Sequence changes in a minibinder against a thiol-specific antioxidant protein

The target is an alkyl hydroperoxide reductase subunit C/thiol-specific antioxidant domain-containing protein from Cytophagales.

Target sequence: MMRRGLLIFFIGGILSSGFAQSPEIENIQLKDLRNKSVSISAKDKSAVIIFMGTDCPITQKYVSRIKEIVGKFSSTTDFYGVFPNQFSIKEIKRFRKDYKLSIHFLRDEKMELAHSLKATVTPEVFLIDAGGQLQYQGAIDNWFYELGKYRLNTTEQYLIDALTALNNGEQPPVKHTEAIGCFIQMSHEMKHH

Starting binder sequence: EEHESEEELRRRLRRQMKEFLVVARRQGVPEGHAKLSLRRFKRLFENGRYDEADKFLSMYYNQ

Backbone model:
């Protein structure tokens, strides 16, 4: 008589607080440089999403630092340069060629990713761990402290510290900062079914 | 408290935009990207967004 297998799990009072909001970015369609629909997935590796603008002086200044970070973390992290739809694929191709930045370049044609992540400026970064959890968002570092003004020496390495912590199985020491950058033009009339 | 008039600001921004490609090249900005940035600055100016144009141009003129 094995009719009474009772497996009752009762989990009272466990609050999964302390994790950042987990946006469902896997369902968001972006365009690659061949104008094909693709999505970002963070299944086997963490993903860094960097909102970028081809005409943004702050984005342009950050390219060398982005290259350094990619060089350090590409074995454990996929890097995505995401351009708001105000930038054409032709402009994005030119940016990639001129700066020789070897990451995945995508266009947020419908602005759905920017809206979902609440991105406001370029450059702004979003670190998604392999479980799909948002672990860090904001500035790459504290180089800029005001629009048009930057430090001689950067003293806080927000994205590097977050990536290092994840690689050590730890939580990022800083989970959110305010990025300084060029405003992203958001559409309020974009309707998708 | 010294305040640049809007007319004085417009004249300065026009001058800075005319000189921009030379200034950007001196700072190592690729010419194609300097042209894209200049196009953005001119559009901001044409739309009356003078303070925003000024803040971006200041990255190249006075730090």
């Amino acid at each position: 008589m094995m009719r009474r297998g009772l497996l009752i799990f009762f989990i009272g009072g466990i609050l999964s607080s302390g994790f950042a909001q987990s946006p469902e970015i896997e369902n968001i369609q972006l365009k690659d440089l061949r104008n094909k629909s693709v999505s970002i997935s963070a299944k086997d590796k963490s993903a860094v999403i960097i909102f970028m603008g081809t005409d943004c002086p702050i984005t342009q200044k950050y390219v060398s630092r982005i290259k350094e970070i990619v060089g350090k973390f590409s074995s454990t992290t996929d890097f995505y340069g995401v351009f708001p739809n105000q930038f054409s694929i032709k402009e994005i191709k030119r940016f990639r060629k001129d700066y020789k930045l070897s990451i995945h370049f995508l266009r947020d044609e419908k602005m759905e990713l920017a809206h979902s992540l609440k991105a406001t400026v370029t450059p702004e970064v979003f670190l998604i761990d392999a479980g799909g959890q948002l672990q860090y968002q904001g500035a790459i570092d504290n180089w800029f402290y005001e629009l048009g003004k930057y430090r001689l020496n950067t003293t806080e390495q927000y994205l590097i510290d977050a990536l290092t912590a994840l690689n050590n199985g730890e939580q990022p020491p800083v989970k959110h900062t305010e990025a300084i950058g060029c405003f992203i033009q958001m559409s309020h009339e974009m309707k998708h079914h | 408290e010294e305040h640049e008039s809007e007319e004085e600001l417009r004249r300065r921004l026009r001058r800075q935009m005319k000189e921009f490609l030379v200034v950007a090249r001196r700072q190592g900005v690729p010419e194609g990207h300097a042209k894209l940035s200049l196009r953005r600055f001119k559009r901001l100016f044409e739309n009356g967004r003078y303070d925003e144009a000024d803040k971006f141009l200041s990255m190249y003129y006075n730090q």

Nothing here is measured: all structures and outcomes are computed predictions.

With P30Q, the binder is predicted to hold the target less avidly. In the starting parent sequence, this loop proline rests against target Y99. The variant has no reliably modelled pose, so any role for lost ring packing or a looser loop is conjecture. P30 stays.

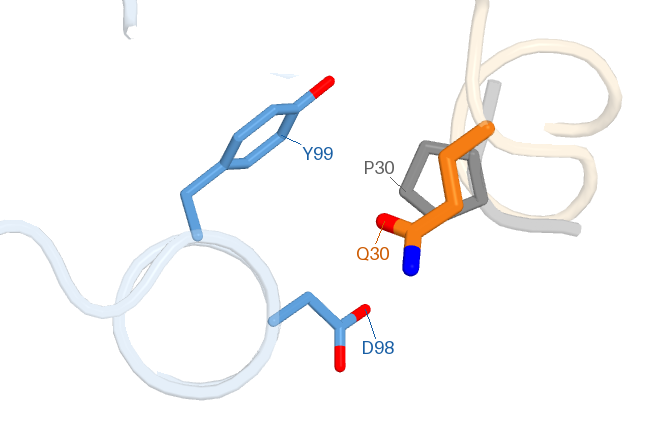
P30Q near target D98 and Y99, with the old side chain in gray, the new one in orange and target residues in blue. Each close-up shows one of several predicted models, with close polar atoms joined by dashes; a bond that most other predictions lack is treated as absent in the text.

Summary for M59W: a predicted setback. The methionine, in binder helix 3, lies among target P57, I58, K61, F144 and G148. A rigid indole may be too bulky for that space, though the variant cannot be placed with enough certainty to tell. The change is dropped.

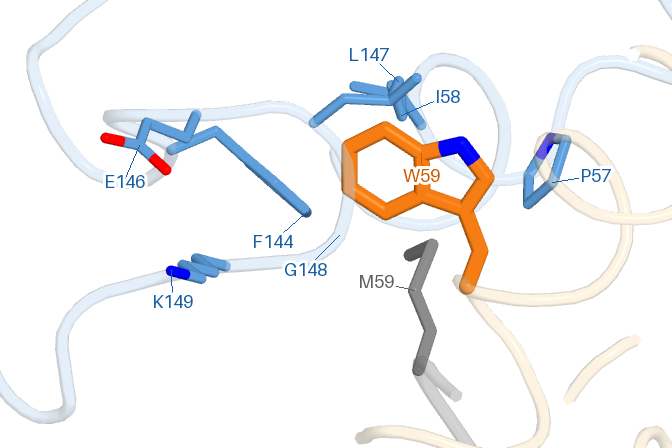
M59W among target P57, I58, F144, L147 and G148.

The R39H variant is expected to bind worse. Arginine at this helix 2 position forms a salt bridge with target E91, which a shorter, mostly neutral histidine is unlikely to reproduce. No dependable pose emerges to confirm that explanation, and R39 is retained.

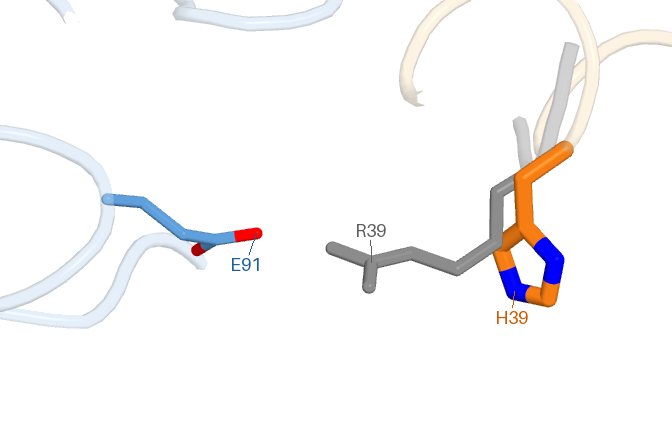
R39H beside target E91.

With H33M, predicted binding becomes far stronger. The helix 2 histidine touches target F95, D98 and Y99 and hydrogen-bonds to D98. Methionine gives up that bond and lies against R94, F95 and Y99, while binder P30 picks up contact with D98. This partly aromatic patch plausibly suits a flexible, nonpolar side chain better than a polar ring. The variant becomes the parent sequence.

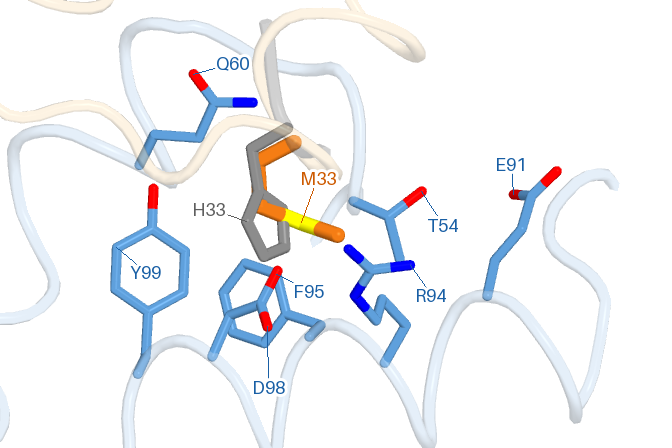
H33M with target Q60, R94, F95, D98 and Y99.

Summary for G32H: a computed improvement. Glycine, in helix 2, only grazes target R94 and D98, whereas histidine settles against R94. Binder L36 also gains contact with target T54. The new side chain probably covers surface that glycine leaves open, and H32 is carried forward.

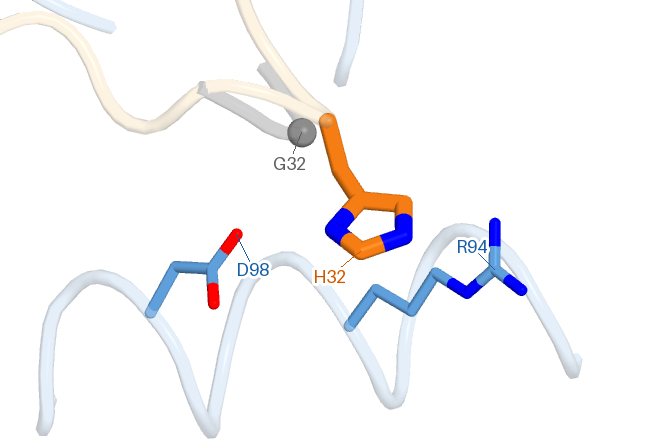
G32H next to target R94 and D98.

The variant combining L36A, S37V and M59I is predicted to bind better. In helix 2, A36 keeps leucine's contact with target D55 but loses T54 and E91. V37 trades serine's hydrogen bonds to target Q60 and the D55 backbone for packing against D55 and P57. In helix 3, I59 retains target K61, F144 and G148 and releases P57 and I58.

Elsewhere, binder R40 and S58 gain hydrogen bonds to the target backbone at D55 and G148, respectively. Binder R43 forms a salt bridge with D55, while R39 loses its bridge to E91. The helices may simply seat better, but no single change can take the credit. All three enter the parent sequence.

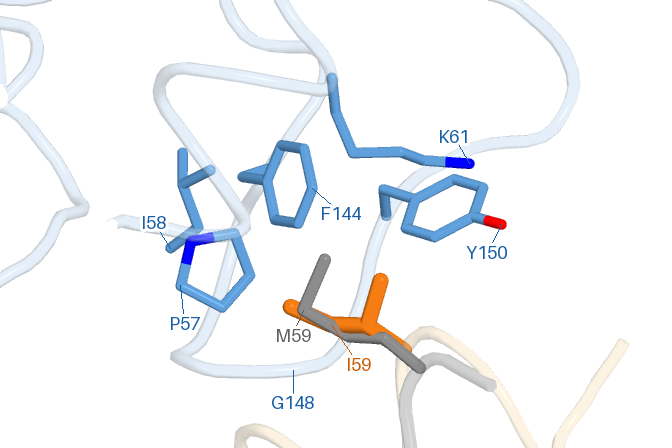
M59I among target P57, I58, K61, F144 and G148.

With M33A, the binder is expected to hold the target about as before. Alanine keeps the backbone hydrogen bond to target Q60 and the contact with Y99, but no longer reaches R94 or F95. The earlier gain at this position may therefore owe more to removing histidine than to methionine's packing. M33 stays.

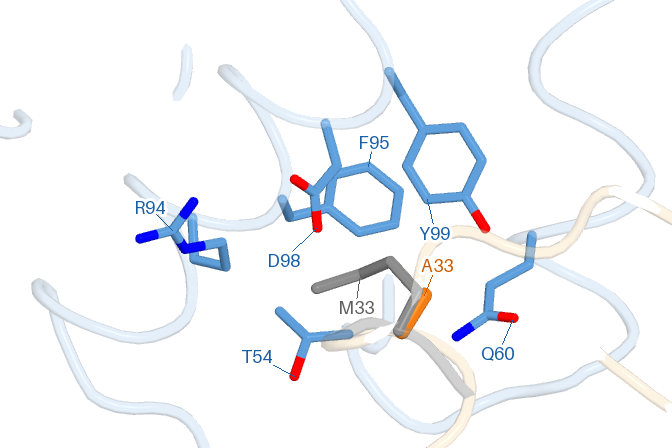
M33A with target Q60, R94, F95 and Y99.

Summary for V29A, P30R and K55R together: a modelled setback. In the binder loop, A29 loses a marginal contact with target Q60, while R30 still meets D98 and Y99 and adds a hydrogen bond to the D98 backbone. R55, in helix 3, touches target L147 as lysine does.

Binder M33 and I59 gain packing on target Q60 and P57, respectively, but V37 leaves D55, F41 leaves P57, and R40 loses its bond to the D55 backbone. Helix 2 may have shifted unfavorably. None of these changes is kept.

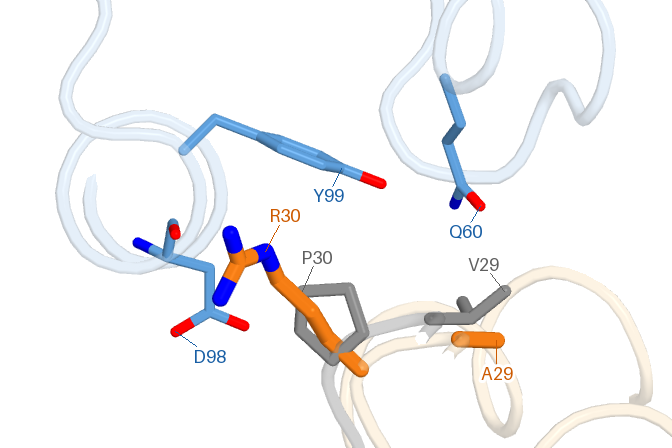
P30R and V29A near target Q60, D98 and Y99.

The M33F variant binds far worse in the prediction. Phenylalanine keeps target F95 and Y99, leaves R94, and presses against T54, D55, C56 and Q60. Meanwhile, binder R40 and S58 lose their hydrogen bonds to the target backbone, and F41 parts from target P57. The ring seems to act as a wedge, gaining local contact at the expense of the wider interface. The parent sequence stands.

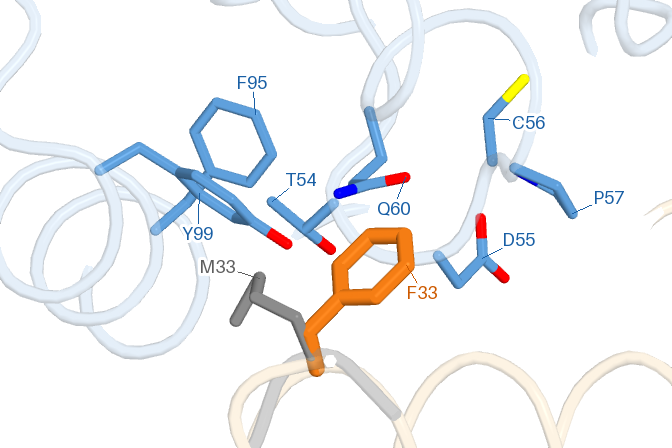
M33F among target T54, D55, C56, Q60, F95 and Y99.

With R40Y, modelled binding is essentially unchanged. This helix 2 arginine touches target D55 and C182, with both a salt bridge and a backbone hydrogen bond to D55. Tyrosine offers packing alone, against D55, P57 and C182, and binder V37 loses contact with D55. The added packing may offset the lost polar bonds. The change is not adopted.

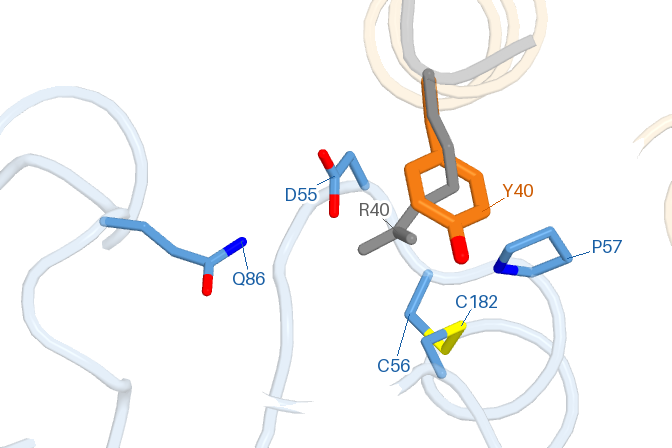
R40Y beside target D55, P57 and C182.

Summary for R40K: a neutral change, as computed. Lysine keeps the positive charge, yet makes neither of arginine's polar bonds to target D55, instead lying along D55, P57 and C182 like tyrosine. Covering this surface appears to be enough. R40 remains.

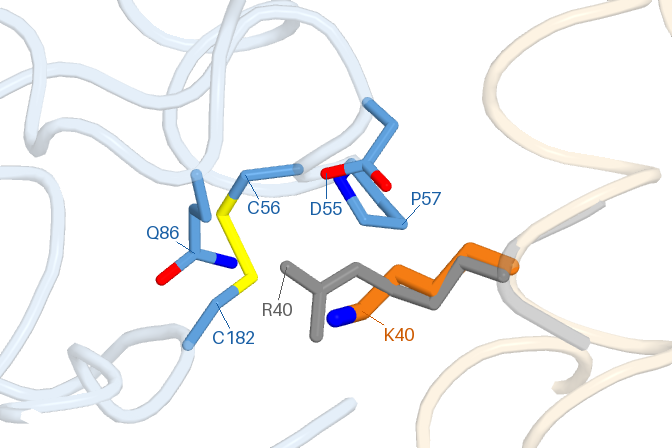
R40K beside target D55, P57 and C182.

The A36L variant is predicted to bind about equally. Alanine touches only target D55; restoring leucine adds T54 and E91 and brings back the salt bridge from binder R39 to E91. These contacts bring no evident benefit, which suggests that the earlier triple change gains mainly through V37, I59 or both. A36 stays.

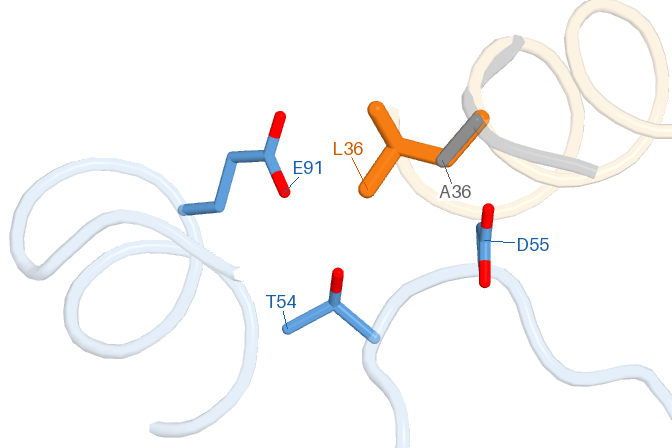
A36L with target T54, D55 and E91.

With M33H, A36I and I59F together, the binder is expected to hold the target far less avidly. In the parent sequence, M33 meets target R94, F95 and Y99, A36 meets D55, and I59 meets K61, F144 and G148. The variant's pose is too uncertain to assign new contacts. The result fits the earlier showings of histidine at 33 and an aromatic ring at 59, without isolating either. The set is discarded.

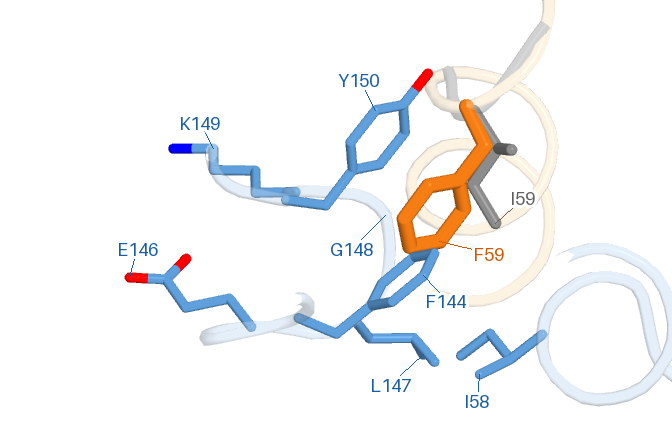
I59F, with the variant laid onto the parent's pose, near target I58, F144, L147 and G148.

Summary for V29T, H32R and A36L together: no real change in predicted binding. Loop residue T29, like valine, only brushes the target. R32 forms a salt bridge with target D98 but, while keeping histidine's contact with R94, brings two positive charges close together. L36 adds target T54 to its D55 contact.

Binder Q27 gains a hydrogen bond to target K61, R39 a bridge to E91, and I59 contact with I58, while R40 loses its bond to the D55 backbone. Gains and costs may cancel, and the parent sequence is unchanged.

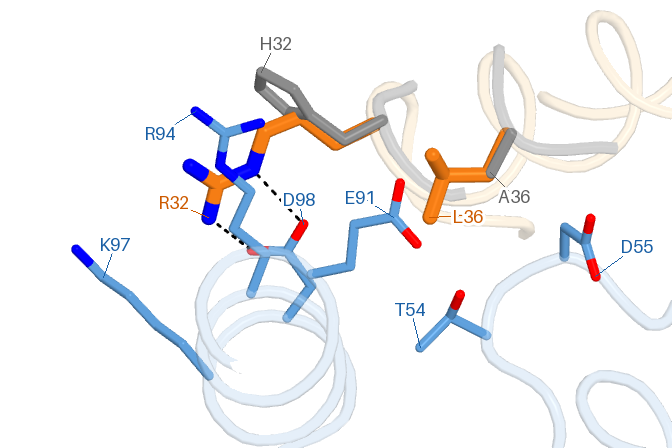
H32R and A36L with target T54, D55, E91, R94 and D98.

The variant carrying A36S, F56I and I59D is computed to bind worse. S36 adds hydrogen bonds to target T54 and the D55 backbone. In helix 3, however, F56 spans target P57, I58, L147 and C182, while isoleucine reaches only P57. D59 loses F144 and touches K61 without forming a salt bridge.

Binder M33 gains target T54, R39 bridges to E91, and R40 moves its hydrogen bond from the D55 backbone to that of F183. Binder F41 loses target P57, and S58 its bond to G148. The new polar bonds probably cannot repay the lost hydrophobic packing. These changes are dropped.

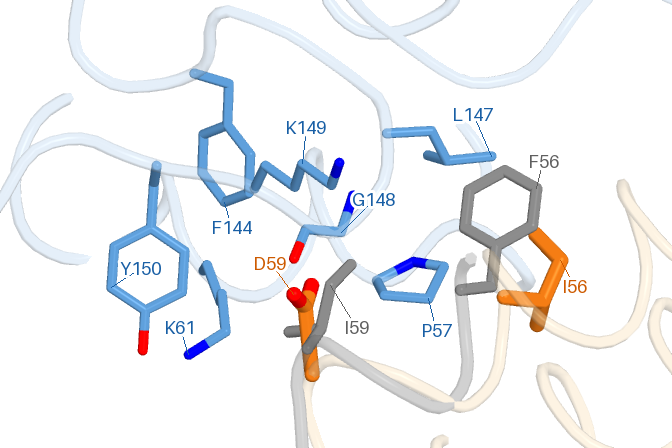
I59D and F56I among target P57, K61, F144, L147 and G148.

With A36Q, V37I and R40H, all in helix 2, predicted binding is far weaker. Q36 adds a hydrogen bond to target T54. I37 keeps P57 but exchanges D55 for Q60, against which binder M33 now also packs. H40 still touches target D55 but loses both polar bonds and the C182 contact. Crowding at 36 and 37 or short reach at 40 could be responsible. The variant is set aside.

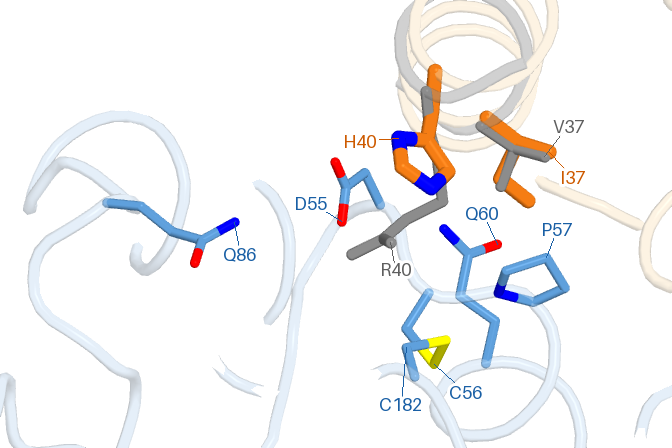
R40H and V37I near target D55, P57, Q60 and C182.

The best design overall carries G32H, H33M, L36A, S37V and M59I. Its interface is confidently modelled, and it is predicted to bind far better than the start.

Final binder sequence: EEHESEEELRRRLRRQMKEFLVVARRQGVPEHMAKAVLRRFKRLFENGRYDEADKFLSIYYNQ

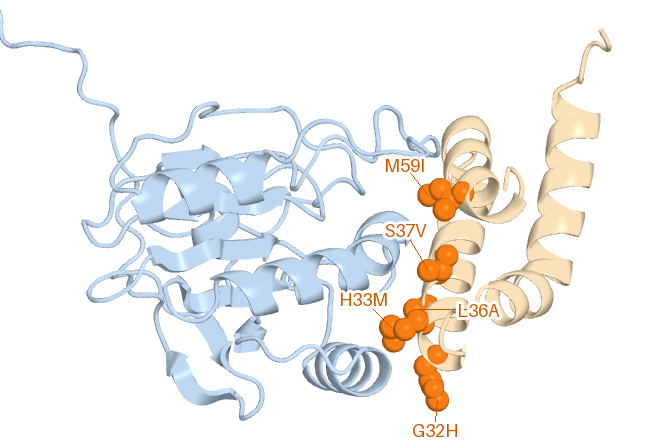
The final complex, with the target in pale blue, the binder in pale orange and side chains that differ from the start as orange spheres.

The predictions favor a binder that packs around target D55 and P57 and extends toward F95 and Y99 with helix 2, and toward F144 and L147 with helix 3. Binder position 33 prefers a nonpolar side chain without a ring, methionine or alanine, and position 32 benefits from histidine against target R94. Binder V37 and I59 are favored in combination. P30 on target Y99 is worth keeping, as probably is F56 across P57, I58, L147 and C182.

Binder position 36 accepts alanine or leucine, and position 40 accepts arginine, lysine or tyrosine, all long enough to reach target D55 and C182. The predictions argue against histidine or phenylalanine at 33 and, in the starting context, glutamine at 30, histidine at 39 and tryptophan at 59. Phenylalanine and aspartate at 59 are suspect only from combined changes. Extra hydrogen bonds and salt bridges do not reliably improve predicted binding, especially where existing packing is lost.